A glutamate on a target helix sits where both antibody chains meet: the light chain (LC) forms a salt bridge with its side chain, and the heavy chain (HC) hydrogen-bonds to its backbone. The target is a phage transcriptional regulator from Bacillaceae, or possibly one domain of it. All structures and binding effects here are computed, and none has been measured.

Target sequence: MEYKCRLRVILAEKEIKHGDFAKQINTSAAAFSSIVNNHTLPSFETTYKISEVLEMDIKEIWVRIRNDL

Starting Fv: VH: QVQLVQSGAEVKKPGASVKVSCKASGYSFTAFRINWMRQAPGQGLEWMGWINADDRKTTYADKFQGRVTFTLDTSISTAYMELSRLRSDDTAVYYCARLLLNLIGVTGDDYIWGQGTLVTVSS VL: DVVMTQSPLSLPVTLGQPASISCRSSQSLLSIFGLTKLHWYLQKPGQSPQLLIYLASNRVSGVPDRFSGSGSGTDFTLKISRVEAEDVGVYYCMQSFQSPYTFGQGTKLEIK

Modelled complex:
């Protein structure tokens, strides 16, 4: 089972620049790009930090999806 | 530009209910919470709670639990606060606000309060 | 509930002089991720409250640099380096660390 990161849509709707957000959560631009593009899941700590800053439930940010082959 | 425009002043008797509207414009209404505060004449500010515009989840301050209801109409970008079983000490200016307090470096429009709605409760 | 205690409650100040307002919380406002959930508002006469400082020390865009916020944990200070006539009003600290969000009693700044 995989997860889809909705951060790109969420940040766009809130009018938040990716660079500003990455800086605030103390995440490198490369690491943040990897998270946003679904290449990696963030650490538990980073996940909770993102949830706190956005005031959103983690399940609203990372949505469970099925992997179909 | 971002605006929150509230409904006009109301005069109510004890025991009645009041419903204050807060119309939002200039931003994605469902992307942000709406907070409600009040301020009795000559007194300080008191937070009443918030409603999350995307999932309609609410949080009410314990003092108002059971008497206040927050609702939304997303088709007209409007939030509502209804306070029931009014008492004379509910006389206050009621405010809606977009409080975007955890983010750094957002635009100045992110901290917008409505103009306030005076609700007078008199016997 | 987190109790927010401001001092002084009344602050007469001479134009051009510094002013300082203290706010103390009944518990730490520092999240485990380093956010200090303390904010400062100014309510000018006849107006809605306006945010000056958020997360203890971040100045809202357009707020003059004579305003600064500092502190951590439970003790916080708002400073005005040189008071101007437009700074008159009631200053509130506010915590958003936990529900219910709570405000201090207010500090009324007046020109003497």

Numbering is sequential along each chain. Antibody residues are marked HC or LC, and unmarked residues belong to the target, including that glutamate, E52.

## Variant 1: HC A31L + V106I

Computed binding goes down with HC A31L + V106I. HC A31 in CDR-H1 rests against E13 and hydrogen-bonds to K14 through its backbone, while HC V106 in CDR-H3 has no consistent contact. The variant cannot be placed reliably on the target. Leucine may crowd E13, but neither mutation is tested alone.

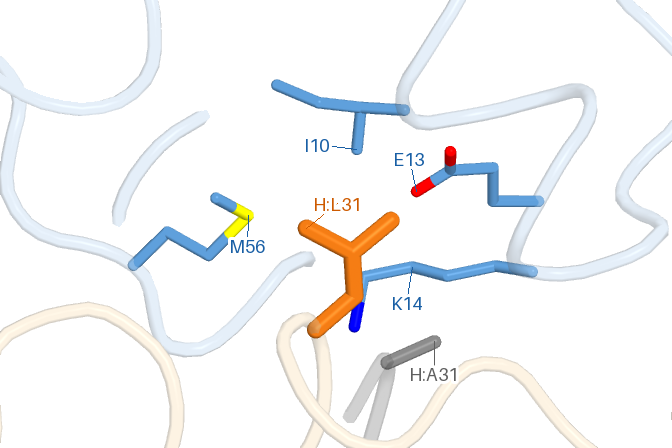
HC A31L near E13 and K14, with the old side chain gray, the new one orange and target residues blue. In every panel, a dashed line is a polar contact in that particular model; the description keeps to bonds found in a majority of the models.

## Variant 2: HC N102F

HC N102F is predicted to diminish binding. This CDR-H3 asparagine touches V53 and hydrogen-bonds to the E52 backbone, while its own backbone bonds to Q24. Phenylalanine lacks the side-chain amide, a plausible reason why no dependable binding mode emerges.

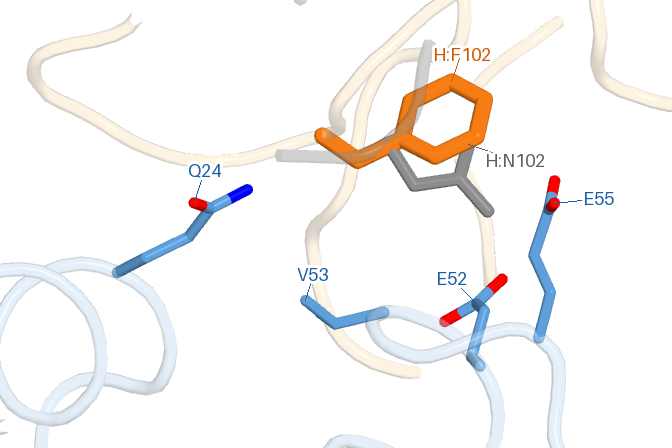
HC N102F beside Q24, E52, V53 and E55.

## Variant 3: LC F33R

With LC F33R, predicted affinity is far lower. The original CDR-L1 ring lies against E45, Y48 and K49, whereas arginine leaves the complex uncertain. Despite the nearby glutamates, this surface seems to suit a nonpolar ring better than a positive charge.

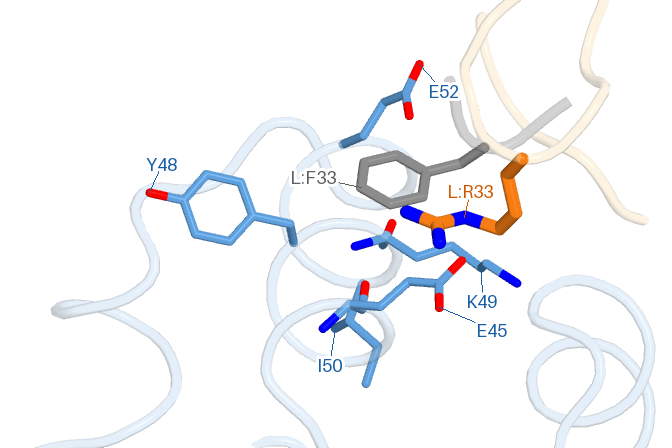
LC F33R laid onto the starting pose, near E45, Y48, K49 and E52.

## Variant 4: HC F32M + LC F33Y

HC F32M + LC F33Y is computed to be strongly unfavorable. It alters the CDR-H1 ring against K14 and the CDR-L1 ring against Y48, and the new contacts are unresolved. The cost could come from losing the first ring, adding a hydroxyl to the second, or both.

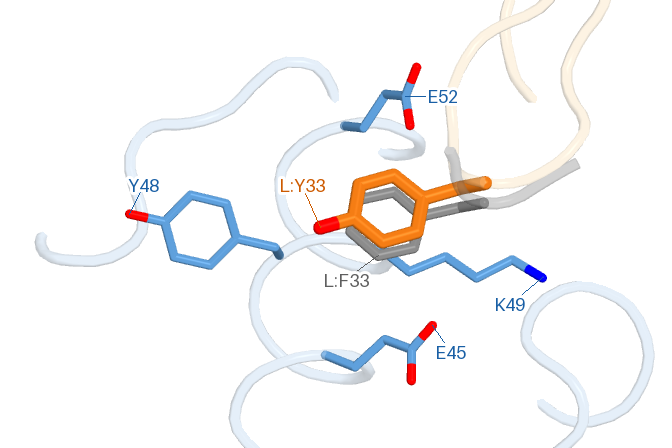
LC F33Y with E45, Y48, K49 and E52.

## Variant 5: HC I104V + LC F33R

Computed binding goes down sharply with HC I104V + LC F33R, again without a trustworthy pose. HC I104 in CDR-H3 normally meets Q24 through packing and a backbone hydrogen bond. The arginine alone causes a large predicted loss, so the shorter valine's effect is unclear.

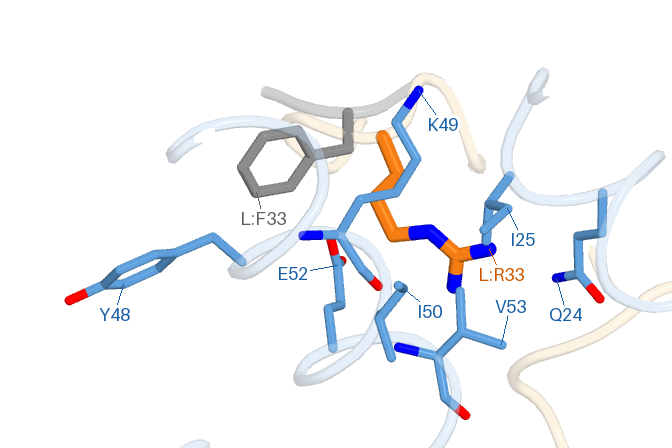
LC F33R overlaid on the starting pose, with Q24, Y48, K49 and E52.

## Variant 6: HC S28I

Predicted affinity is higher with HC S28I. Serine in CDR-H1 only grazes E13, while isoleucine settles against it, probably covering the glutamate's nonpolar stem. Although HC R33 loses its packing against E55, this variant replaces the start as the current lead.

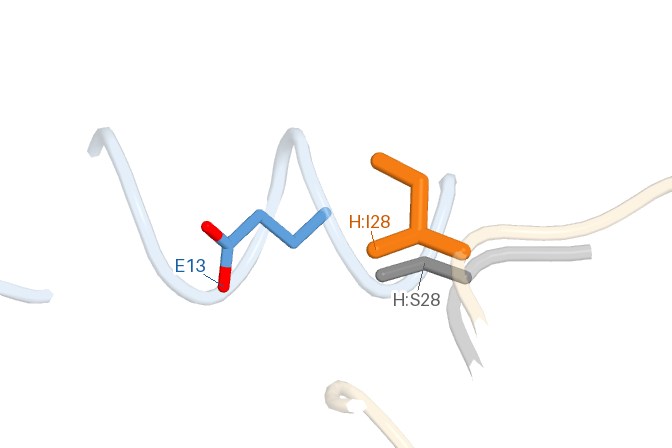
HC S28I next to E13.

## Variant 7: HC Y27W

HC Y27W leaves computed binding about the same. Neither ring at this CDR-H1 position engages the target consistently. HC R33 loses its salt bridge to E55 and HC L103 loses contact with F21 and V53, so the contacts do not explain the even result. The mutation is not kept.

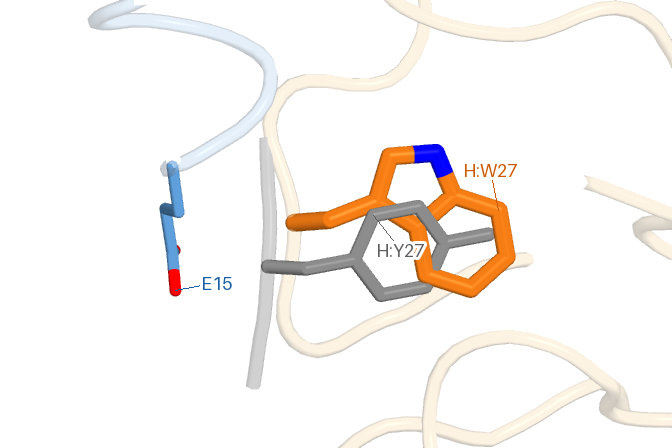
HC Y27W near E15.

## Variant 8: HC D54Q + L103H

With HC D54Q + L103H, predicted affinity is essentially unchanged. Glutamine in CDR-H2 removes a negative charge near E60 and just brushes R6, M56 and E60. Histidine in CDR-H3 keeps leucine's contacts with I16 and F21, trading V53 for a hydrogen bond to Q24.

Elsewhere, HC N52 bonds to E60, and E55 gains packing but loses its salt bridge with HC R33. Gains and losses may cancel, and the current lead stands.

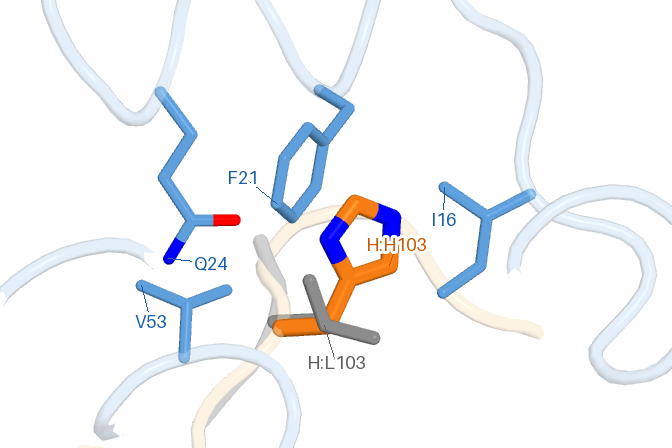
HC L103H among I16, F21, Q24 and V53.

## Variant 9: HC D55Y + L103Y

HC D55Y + L103Y is predicted to boost binding. In CDR-H2, an aspartate close to the like-charged E60 becomes a ring that leans on it. HC Y103 covers I16, F21 and V53, as leucine did.

HC D54 now pairs with R6 and is no longer near E60, HC K57 pairs with D57, and HC N52 hydrogen-bonds to E60, though the HC R33 salt bridge is lost. Relief of repulsion is a plausible cause, but the mutations are not separated here. Both enter the current lead.

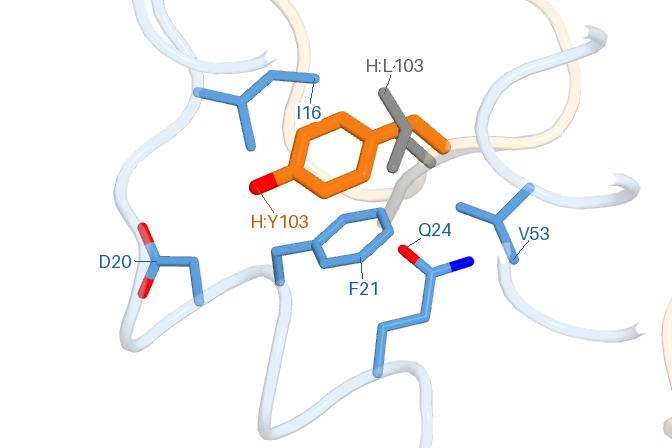
HC L103Y with I16, F21 and V53.

## Variant 10: HC D110Y

Computed binding goes up with HC D110Y. The CDR-H3 aspartate has no stable partner, whereas tyrosine hydrogen-bonds to the backbone of K14 and E15, presumably thanks to its longer reach. HC L100 also gains contact with L54. The mutation is carried forward.

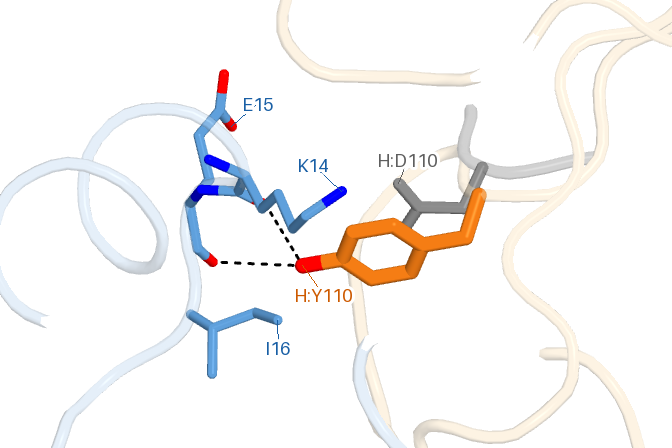
HC D110Y beside K14, E15 and I16.

## Variant 11: HC Y103I

HC Y103I is computed to be roughly neutral. Isoleucine covers the same I16, F21 and V53, suggesting that this patch does not require an aromatic ring. HC N52 loses its bond to E60, and HC L100 its contacts with L54 and E55, at no evident cost. The current lead keeps tyrosine.

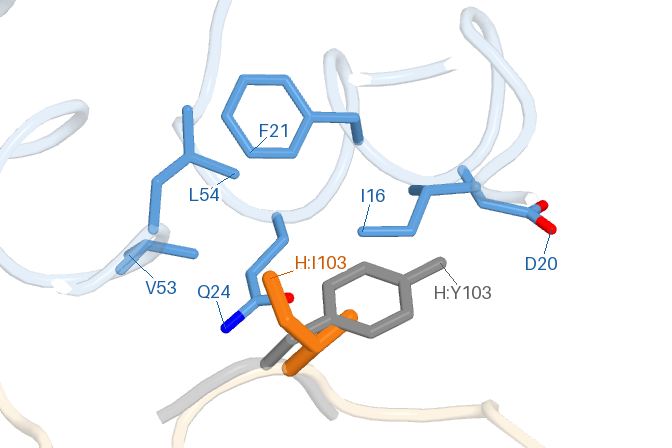
HC Y103I facing I16, F21 and V53.

## Variant 12: HC Y103S

For HC Y103S, predicted affinity is much lower. Serine hydrogen-bonds to the V53 backbone but gives up the packing against I16, F21 and V53, and HC L100 loses L54. The polar bond apparently cannot make up for the missing nonpolar surface.

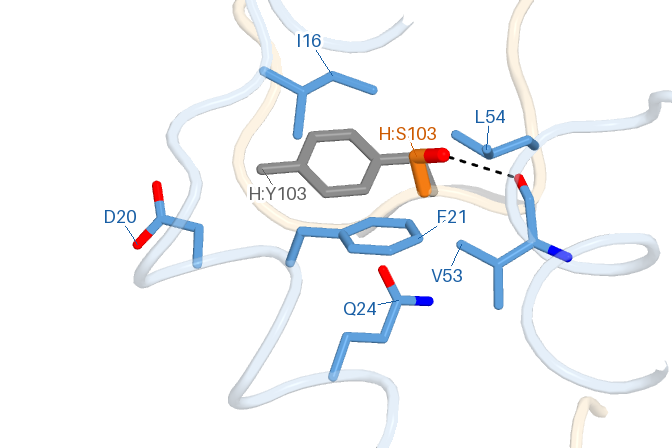
HC Y103S with I16, F21, V53 and L54.

## Variant 13: HC D54M + Y103L

HC D54M + Y103L is computed to be favorable and becomes the current lead. Methionine exchanges the R6 salt bridge for glancing contact with R6 and M56. The restored leucine touches only I16, and HC L100 loses L54. These sparser contacts do not explain the gain, though shedding a negative charge near an acidic surface may help.

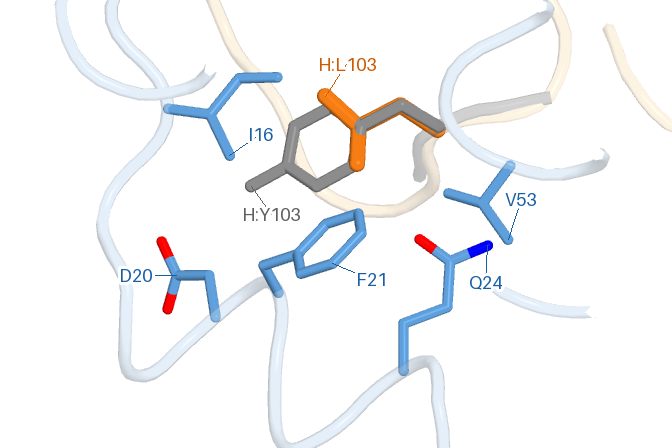
HC Y103L near I16, F21 and V53.

## Variant 14: HC L100H

HC L100H is predicted to diminish binding. This CDR-H3 leucine rests on E55, while histidine also reaches K14 and L54 and hydrogen-bonds to the V53 backbone. HC L103 regains F21, but HC R33 packing and an HC L101 backbone bond are lost at E55, as is the HC N52 bond to E60. Histidine may make its contacts at its neighbors' expense.

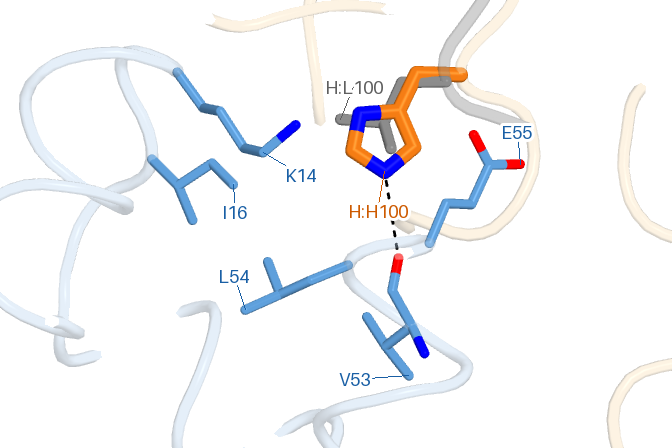
HC L100H among K14, V53, L54 and E55.

## Variant 15: HC L103E

With HC L103E, computed binding goes down steeply. Glutamate leaves I16 and only skims Q24, while HC I104 takes over I16, F21 and V53. Backbone bonds from HC L101 to E55 and from HC N102 to Q24 and E55 disappear. The loop seems to rearrange to keep the charge off the nonpolar patch.

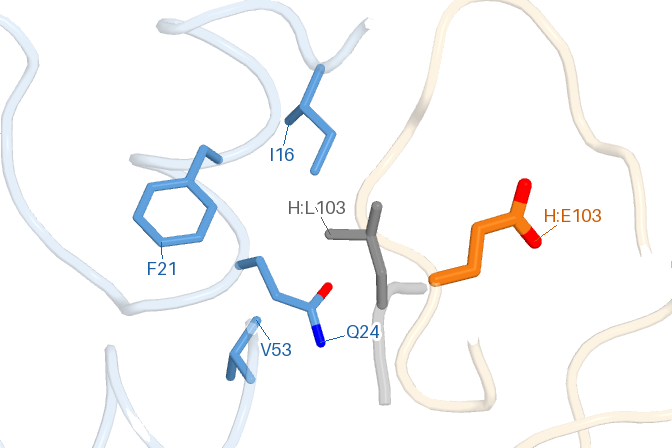
HC L103E with I16, F21, Q24 and V53.

## The best design and what the target favors

Variant 13 is the best overall, carrying HC S28I + D54M + D55Y + D110Y. Its interface is modeled with confidence, and its predicted affinity is far higher than that of the start.

Final Fv: VH: QVQLVQSGAEVKKPGASVKVSCKASGYIFTAFRINWMRQAPGQGLEWMGWINAMYRKTTYADKFQGRVTFTLDTSISTAYMELSRLRSDDTAVYYCARLLLNLIGVTGDYYIWGQGTLVTVSS VL: DVVMTQSPLSLPVTLGQPASISCRSSQSLLSIFGLTKLHWYLQKPGQSPQLLIYLASNRVSGVPDRFSGSGSGTDFTLKISRVEAEDVGVYYCMQSFQSPYTFGQGTKLEIK

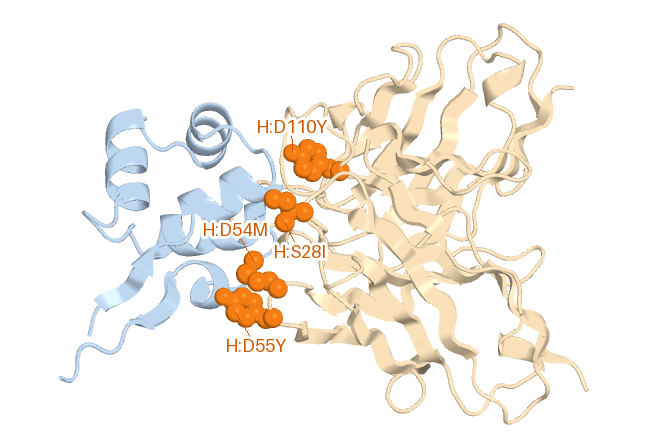
The final complex, with the target pale blue, the binder pale orange and side chains that differ from the start as orange spheres.

The predictions favor keeping LC F33 against E45, Y48 and K49, with LC S31, LC L35 and LC K37 around E52. In CDR-H3, they favor leucine at HC 100, a hydrogen-bonding asparagine at HC 102 and a tyrosine at HC 110 that reaches the K14 and E15 backbone. HC 103 suits a sizable uncharged side chain facing I16, such as leucine, isoleucine or tyrosine.

Around this core, the preferred design keeps HC A31 and HC F32 and adds a nonpolar side chain at HC 28 against E13. It also has neutral residues at HC 54 and 55 near E60, although the evidence for those comes only from paired mutations. The predictions argue against arginine at LC 33, serine or glutamate at HC 103, phenylalanine at HC 102 and histidine at HC 100.